Tuning a minibinder against an SCP2 domain protein

The starting design was an 88-residue minibinder that sat against a largely hydrophobic face of the SCP2 sterol-binding domain-containing protein from Candidatus Binatus sp. All structures and changes in binding described here were computational predictions, and none was checked by experiment.

Target sequence: MTAIADMPVRLADGSTSGLASIVQQFLEQQLADSASRRRRAGRLHGRLGLTATDYRASVTVDFRGDQIAVCDGSAEPLDASIAGTYRSLTELLQGRSNPLIEHLRGRLKVTSRLRNLFLPLRVHRLMKLARDGAR

Starting binder sequence: MRREDIELVERIFRRHGINARVVKSPEDASNESIREALMEGEGKVKVGDKEYPIMKVDDGFLIMEDPNLDSEKLVEISDEIVERLSRQ

Predicted complex (target, then binder):
């Protein structure tokens, strides 16, 4: 709860879906043990939508700089969105897949605002660093 | 989506060695195969020996010419775009 908790990952009020809970837990775990990852997460700003097409469920991850909020649904405006099966999204969140490559393969549909281009790739890089054990 | 933002983004890509175009509609693409891919919502198209990834951006499309999908370079480009457009 010291300086290590300077990048809280929180479920927004009223967000109770399983997808939101899983996303919140993954992000919190990835950031808990590394000041470097928390610093990198603090440089991200914007709303990333995630849609599990097979469960017709959506969440929004809002990178605010000083915290990350995870909300049920698509909280417009979105800076980027990623749609795919639940399995494809979890592989992405585990840092095991690249969202642009999966877009080219047709397994994920990625969109982005020009002003925040490649937010999904920047998030992926954060997740990949955590998976590889980087400091 | 502003014309000045498009031009800045295209310049940033070219500085990093990637020839990229942002077009607002399929009609603005000069190549017929690319135009058809945009109309069909395809994520990429091959024209000759080159591959063109396509991504929807705002109300238009980003088309990259054979970018090699170097993740580190694309992140650098993204960081620069975000920084430069936030100053406007």
């Amino acid at each position: 709860m010291t300086a290590i908790a300077d990048m809280p990952v929180r479920l927004a009020d009223g967000s109770t879906s399983g997808l939101a809970s899983i996303v919140q837990q993954f992000l919190e775990q990835q950031l808990a043990d590394s000041a470097s990852r928390r610093r990198r997460a603090g440089r991200l700003h914007g709303r990333l939508g995630l849609t599990a097409t097979d469960y017709r469920a959506s969440v929004t991850v809002d990178f605010r700089g000083d915290q990350i909020a995870v909300c049920d649904g698509s909280a417009e405006p979105l800076d980027a969105s990623i749609a795919g099966t639940y399995r494809s999204l979890t592989e992405l969140l585990q840092g095991r897949s690249n969202p642009l490559i999966e877009h080219l393969r047709g397994r994920l549909k990625v969109t982005s605002r020009l002003r925040n281009l490649f937010l999904p790739l920047r998030v992926h890089r954060l997740m990949k660093l955590a998976r590889d054990g980087a400091r | 989506m502003r014309r000045e933002d498009i031009e800045l983004v295209e310049r940033i890509f070219r500085r990093h060695g990637i020839n990229a175009r942002v077009v607002k509609s399929p009609e603005d693409a000069s190549n017929e195969s690319i135009r058809e891919a945009l109309m069909e919502g395809e994520g990429k198209v091959k024209v000759g020996d080159k591959e063109y990834p396509i991504m929807k951006v705002d109300d238009g499309f980003l088309i990259m010419e054979d970018p090699n999908l170097d993740s580190e370079k694309l992140v650098e480009i993204s960081d620069e775009i975000v920084e430069r457009l936030s100053r406007q």

The binder's third strand ran alongside a target strand, with Lys56 and the loop residue Asp58 making backbone hydrogen bonds to target Ser112. Binder Phe13, Met55, Leu62 and Leu74 gathered around target Phe118, while Asp5, Glu72 and Asp79 formed salt bridges with target Arg115, Arg125 and Arg122, respectively. Throughout, residues numbered 98 and above are the target's, and lower numbers are the binder's.

A script chose the mutations. Each candidate was built on and compared with the template, the best design up to that point, which was initially the starting design.

The first candidate changed aspartate 5 to phenylalanine, valine 75 to glutamate and aspartate 79 to tyrosine. It was predicted to bind less avidly than the template. The mutations in helices 1 and 3 removed the salt bridges to target Arg115 and Arg122, along with Val75's hydrophobic contact with Leu121. Glu75 found a salt bridge with Lys128, but the binder shifted and Phe13 left Leu117 and Phe118. The new polar contacts apparently did not repay these losses.

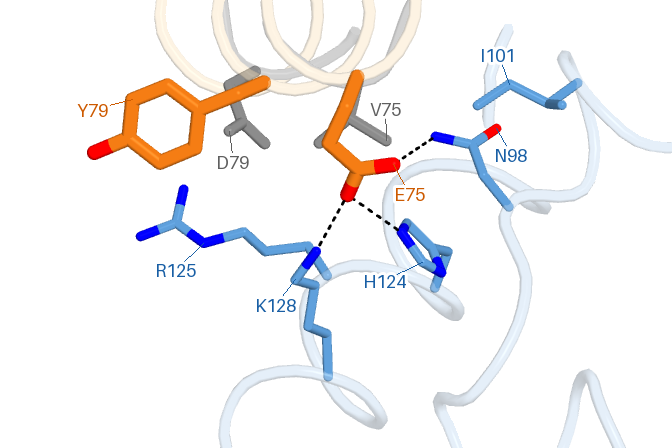
Valine 75 to glutamate and aspartate 79 to tyrosine near target Asn98, Arg125 and Lys128, with the old binder overlaid on the new pose, old side chains gray, new ones orange and target residues blue. In every panel, a dashed line is a polar contact in that particular model; the description keeps to bonds found in a majority of the models.

Benchmarked against the template, a candidate changing arginine 2 to alanine, leucine 69 to methionine and leucine 85 to lysine ranked lower for predicted binding. Ala2 removed a positive charge near target Arg115, but Lys85, in helix 3, introduced another and lost Leu85's backbone hydrogen bond to that arginine, which may have been the cost. Met69 had no lasting contact.

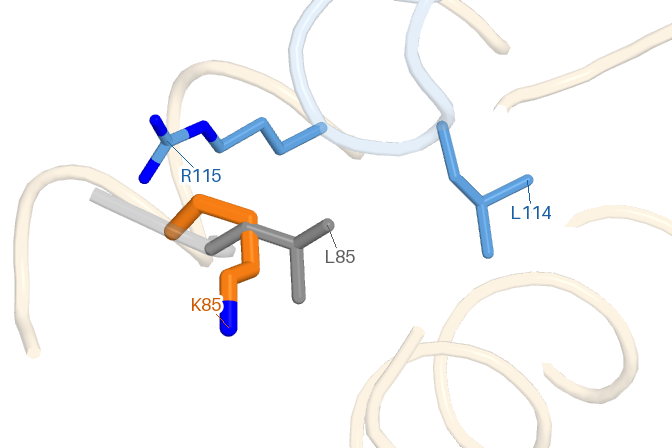
Leucine 85 to lysine beside target Leu114 and Arg115.

With leucine 69 to phenylalanine and serine 71 to aspartate, the binder was expected to bind about as well as the template. Asp71, in helix 3, kept serine's hydrogen bond to target Asn98 and added contact with Leu121. In the nearby loop, Leu69 had only grazed Leu104, and Phe69 did not settle on the target.

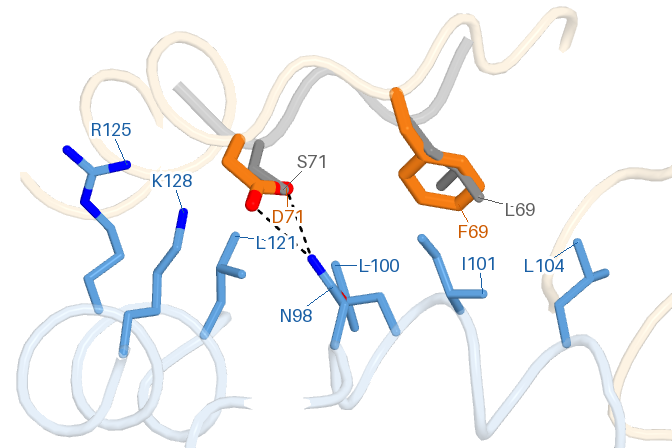
Serine 71 to aspartate and leucine 69 to phenylalanine near target Asn98, Leu104 and Leu121.

After leucine 69 to phenylalanine and serine 86 to arginine, the modelled binder held on about as tightly as the template. This time the ring lay against target Ile101 and Leu104, while position 86 stayed out of the interface. The added hydrophobic contact brought no evident gain.

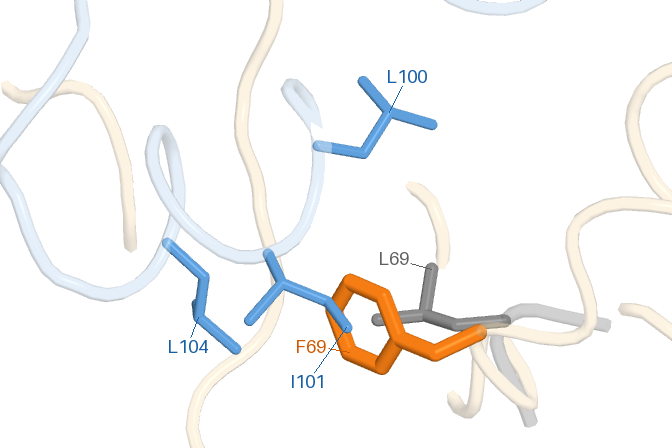
Leucine 69 to phenylalanine beside target Leu100, Ile101 and Leu104.

The binder with lysine 44 to serine and serine 71 to aspartate was predicted to bind more avidly, and it became the template. In strand 2, Lys44 had rested on target Leu104, which the smaller serine only brushed. Asp71 again bonded to Asn98 and touched Leu121. Since Asp71 had brought no gain alongside Phe69, removing a long, positive side chain from this arginine-rich face may have mattered, though neither mutation was tested alone.

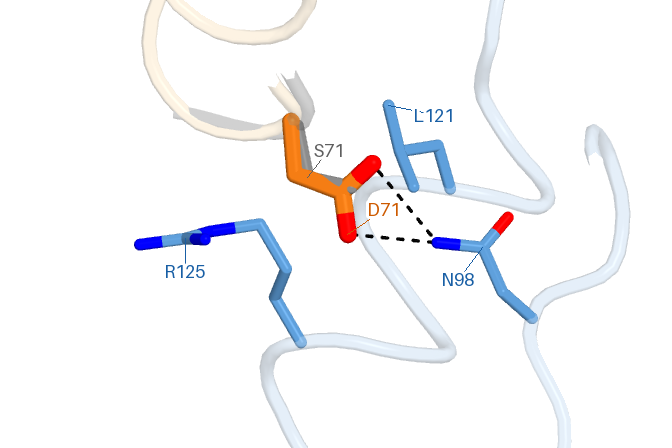
Serine 71 to aspartate among target Asn98, Leu121 and Arg125.

Against the new template, a candidate changing phenylalanine 13 to leucine and leucine 69 to phenylalanine ranked about equally for predicted binding. Phe13, in helix 1, had covered target Leu117 and Phe118, whereas leucine just reached Phe118. Phe69 leaned on Leu104. Either a smaller hydrophobic residue sufficed at 13 or the mutations offset each other.

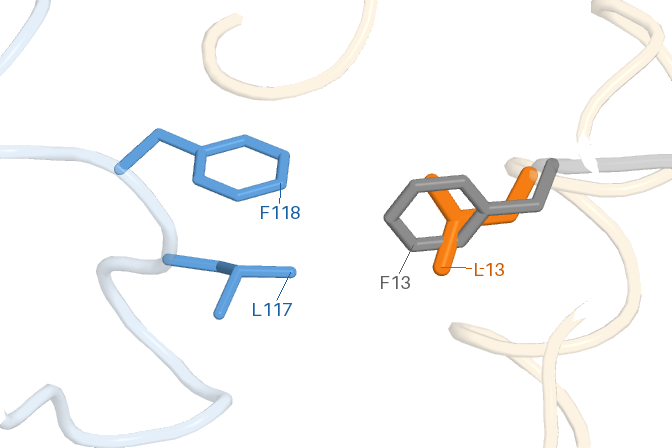
Phenylalanine 13 to leucine beside target Leu117 and Phe118.

A candidate combining glycine 41 to glutamate, glutamate 51 to tryptophan and aspartate 58 to lysine was expected to bind far less tightly than the template. Glu41 gained a salt bridge with target Lys109, and Trp51 met Leu104. Lys58 kept the backbone bond to Ser112, but lost aspartate's hydrogen bond to the Leu114 backbone and put a positive charge beside Arg113. Binder Leu62 also left Phe118. The charge reversal seemed the likeliest cause.

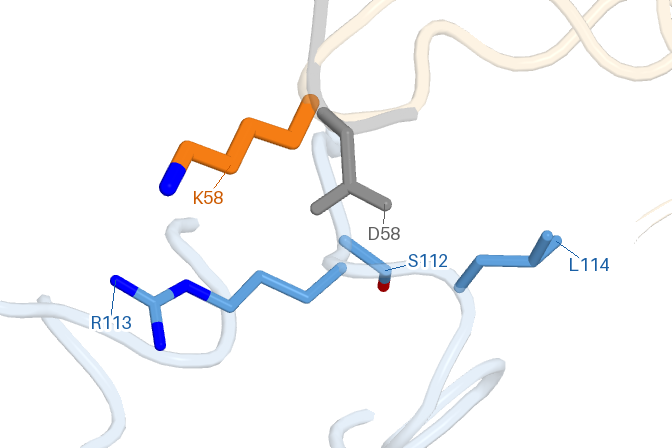
Aspartate 58 to lysine against target Ser112, Arg113 and Leu114.

After glutamate 51 to lysine, methionine 64 to leucine and leucine 74 to glutamine, the modelled grip was looser than the template's. Lys51, in strand 3, gained a hydrogen bond to the backbone of target Leu104, and position 64 remained marginal. Gln74, in helix 3, still lay against Phe118 and Leu121, but a polar amide probably suited those oily neighbours less well than leucine had.

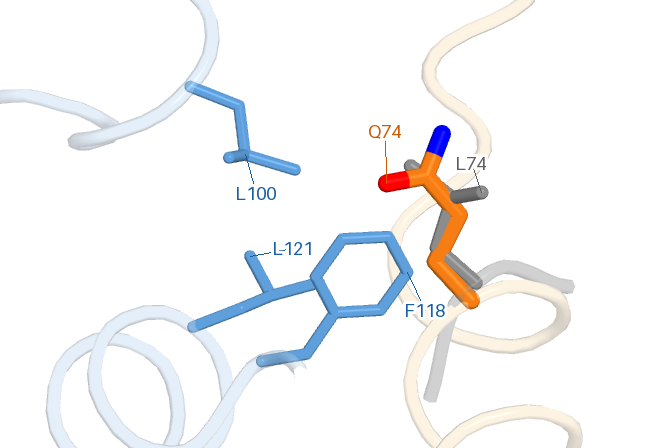
Leucine 74 to glutamine among target Leu100, Phe118 and Leu121.

The binder with aspartate 5 to phenylalanine, phenylalanine 13 to methionine and aspartate 58 to methionine was predicted to bind far less avidly than the template. It could not be placed reliably on the target, so its contacts were unknown. It had given up the ring over Leu117 and Phe118 and two acids near the target's arginine-bearing loop. Methionine could not have reproduced Asp58's side-chain hydrogen bonding, a plausible part of the loss.

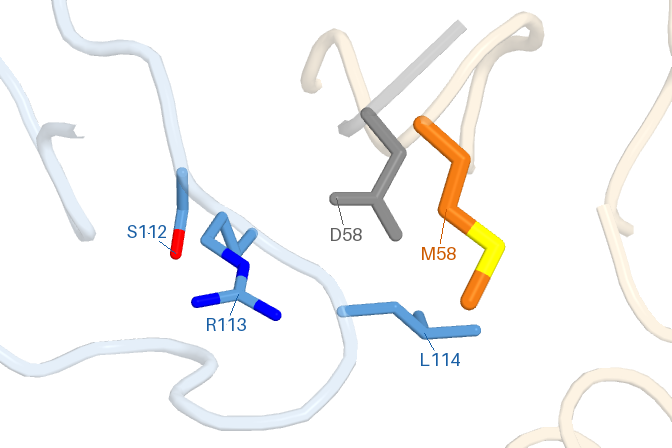
Aspartate 58 to methionine near target Ser112, Arg113 and Leu114, with the variant overlaid on the earlier design's pose.

Benchmarked against the template, the candidate with leucine 74 to isoleucine and aspartate 79 to valine ranked about equally for predicted binding. Isoleucine preserved the hydrophobic contacts with target Phe118 and Leu121. Valine gave up the salt bridge to Arg122, suggesting that this charge pair contributed little.

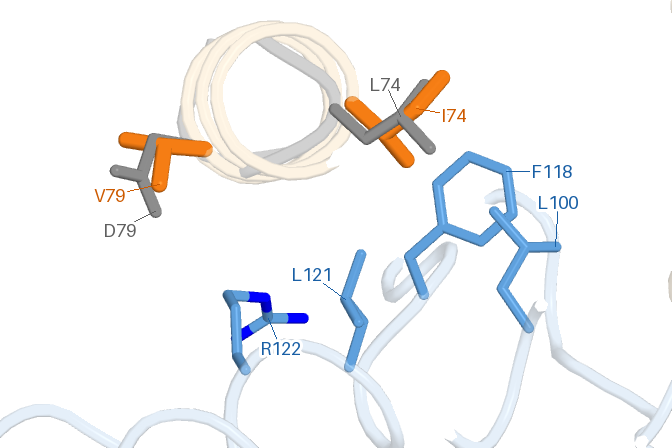
Leucine 74 to isoleucine and aspartate 79 to valine near target Phe118, Leu121 and Arg122.

The candidate with serine 44 to proline and aspartate 71 to asparagine was expected to bind less tightly than the template. Pro44 made fuller contact with target Leu104, while Asn71 kept the Asn98 hydrogen bond but left Leu121. Proline, lacking a backbone NH, may have strained strand 2, or the lost negative charge may have mattered near Arg125.

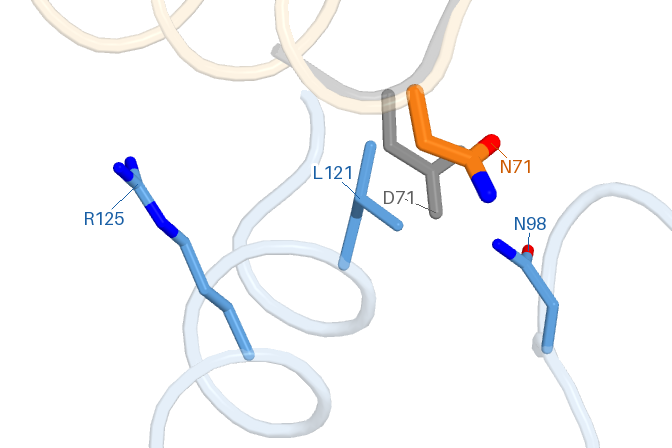
Aspartate 71 to asparagine among target Asn98, Leu121 and Arg125.

After isoleucine 54 to leucine and serine 78 to alanine, the binder was predicted to hold on more loosely than the template. Position 54, in strand 3, kept its backbone hydrogen bond to target His103. Ala78, in helix 3, lost serine's bond to the Leu117 backbone, although it touched Leu117 and Phe118 and made a backbone bond to Arg122. Leucine also favors strands less than isoleucine does, so the cause remained open.

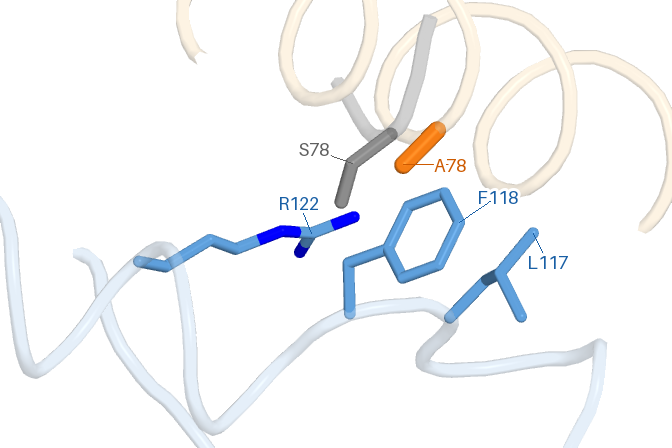
Serine 78 to alanine beside target Leu117, Phe118 and Arg122.

The binder with methionine 64 to lysine, glutamate 72 to lysine and leucine 74 to phenylalanine was expected to bind far less avidly than the template. No dependable model of the complex emerged. Met64 had skimmed target Phe118 and Glu72 had skimmed Arg125, so the lysines could have put charge near a hydrophobic patch and a like-charged residue. Phe74 may also have crowded Phe118 and Leu121.

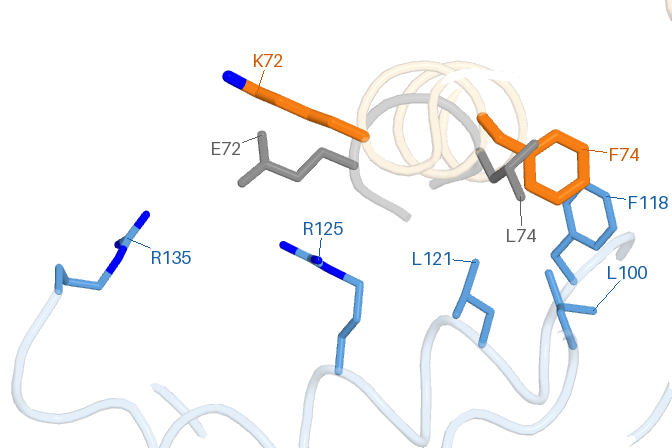
Leucine 74 to phenylalanine and glutamate 72 to lysine near target Phe118, Leu121 and Arg125, with the variant overlaid on the earlier design's pose.

A candidate changing aspartate 5 to proline and phenylalanine 13 to glutamine ranked far below the template for predicted binding. Pro5 lost aspartate's light contact with target Leu114, and Gln13 only grazed Leu117 and Phe118. Binder Asp58 also lost its backbone bond to Ser112. Leucine had been tolerated at 13 with little contact, so glutamine's polarity, or proline's effect on helix 1, probably mattered more than the missing ring.

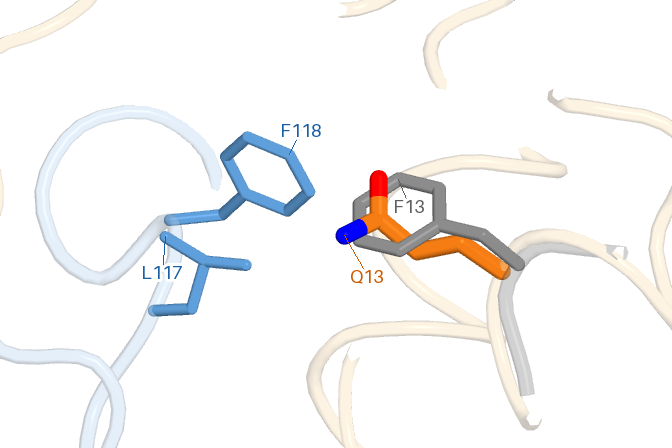
Phenylalanine 13 to glutamine beside target Leu117 and Phe118.

The candidate with serine 44 to asparagine, isoleucine 54 to glutamate and lysine 56 to leucine was predicted to bind far less tightly than the template. Asn44 rested on target Leu104, and positions 54 and 56 kept their backbone bonds to His103 and Ser112. These contacts did not explain the drop. Replacing a hydrophobic strand residue with glutamate might have unsettled the binder's own fold.

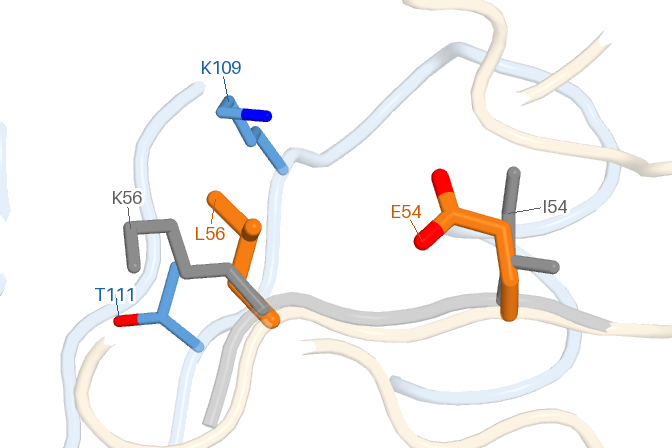
Lysine 56 to leucine and isoleucine 54 to glutamate near target Lys109 and Thr111.

After serine 78 to glycine and aspartate 79 to valine, the modelled binder held on about as tightly as the template. Both the hydrogen bond to the target's Leu117 backbone and the Arg122 salt bridge were gone. Neither seemed essential, which made the missing hydroxyl a weak explanation for the earlier Ala78 result.

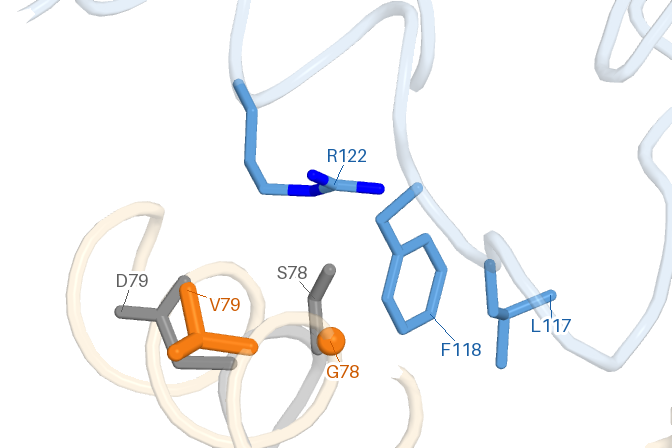
Serine 78 to glycine and aspartate 79 to valine near target Leu117, Phe118 and Arg122.

The binder with histidine 16 to tyrosine, proline 53 to phenylalanine and leucine 69 to phenylalanine was predicted to bind more avidly, and it became the template. In strand 3, Pro53 had touched only target Leu104, whereas Phe53 spread across Leu100, His103 and Leu104. Phe69 covered Leu100, Ile101 and Leu104, and position 16 stayed off the target. Earlier candidates with Phe69 had gained nothing, so Phe53, or the two rings burying this hydrophobic helix face together, was the likely source.

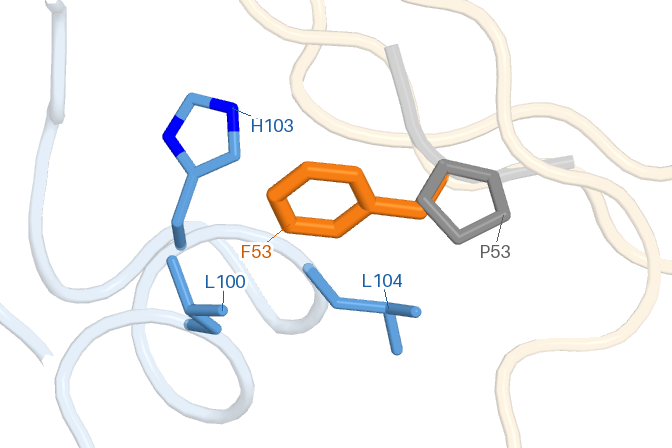
Proline 53 to phenylalanine against target Leu100, His103 and Leu104.

Benchmarked against this template, a candidate changing lysine 24 to leucine, phenylalanine 61 to tyrosine and methionine 64 to leucine ranked about equally for predicted binding. None of these positions, one in a loop and two in strand 4, had lasting contact with the target before or after, consistent with the unchanged result.

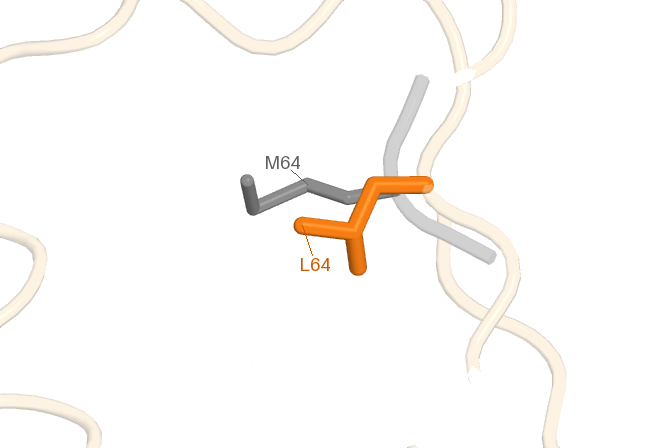
Methionine 64 to leucine, with no target residue close enough to be drawn.

The candidate with phenylalanine 69 to histidine and isoleucine 81 to threonine was expected to bind far less tightly than the template, and its position on the target was uncertain. Phe69 had covered target Leu100, Ile101 and Leu104, while Ile81, in helix 3, had lightly touched Leu114 and Leu117. Both mutations made hydrophobic positions more polar, which could have weakened the interface or the binder's fold.

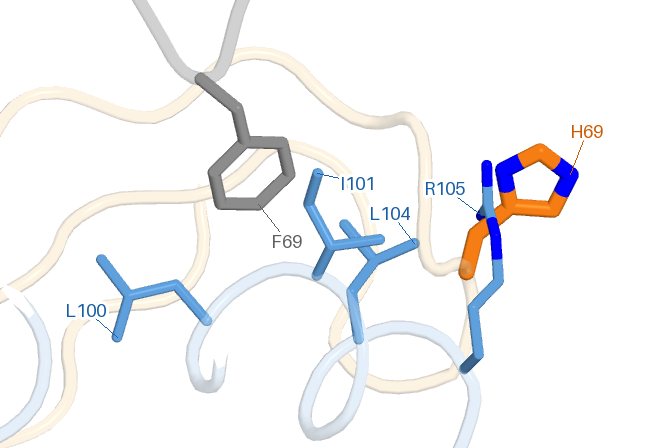
Phenylalanine 69 to histidine near target Leu100, Ile101 and Leu104, with the variant overlaid on the earlier design's pose.

The best design overall carried histidine 16 to tyrosine, lysine 44 to serine, proline 53 to phenylalanine, leucine 69 to phenylalanine and serine 71 to aspartate. It was predicted to bind far better than the starting design, with a confidently modelled interface in which Ser44 now hydrogen-bonded to the backbone of target Leu104.

Final binder sequence: MRREDIELVERIFRRYGINARVVKSPEDASNESIREALMEGEGSVKVGDKEYFIMKVDDGFLIMEDPNFDDEKLVEISDEIVERLSRQ

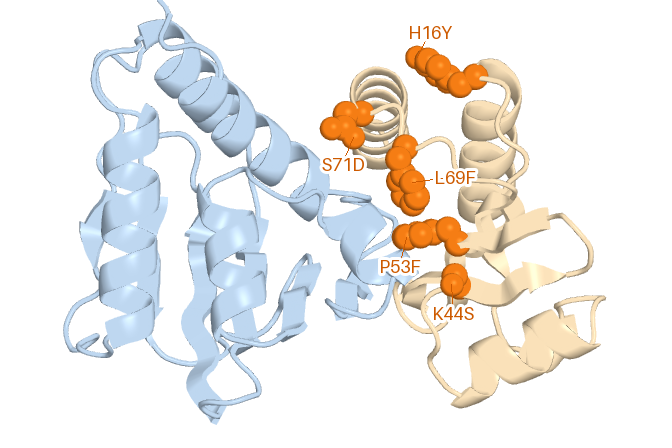
The final complex, with the target pale blue, the binder pale orange and side chains that differ from the start shown as orange spheres.

The predictions favored covering two hydrophobic patches on the target. Leu100, Ile101 and Leu104 suited aromatic rings at binder positions 53 and 69, with a small serine at 44. Leu117, Phe118 and Leu121 suited phenylalanine or leucine at 13 and leucine or isoleucine at 74, supported by Met55, Leu62 and Val75. The favored designs also kept backbone bonds from binder positions 54, 56 and 58 to target His103 and Ser112, with aspartate at 58 beside Arg113 and at 71 beside Asn98. The side-chain bonds of Ser78 and Asp79 appeared dispensable.

Because mutations always came in groups, the warnings were inferences. The predictions argued against new lysines facing the target's arginines, polar replacements at binder positions 13, 54, 69, 74 and 81, proline at 5 or 44, and loss of Asp58.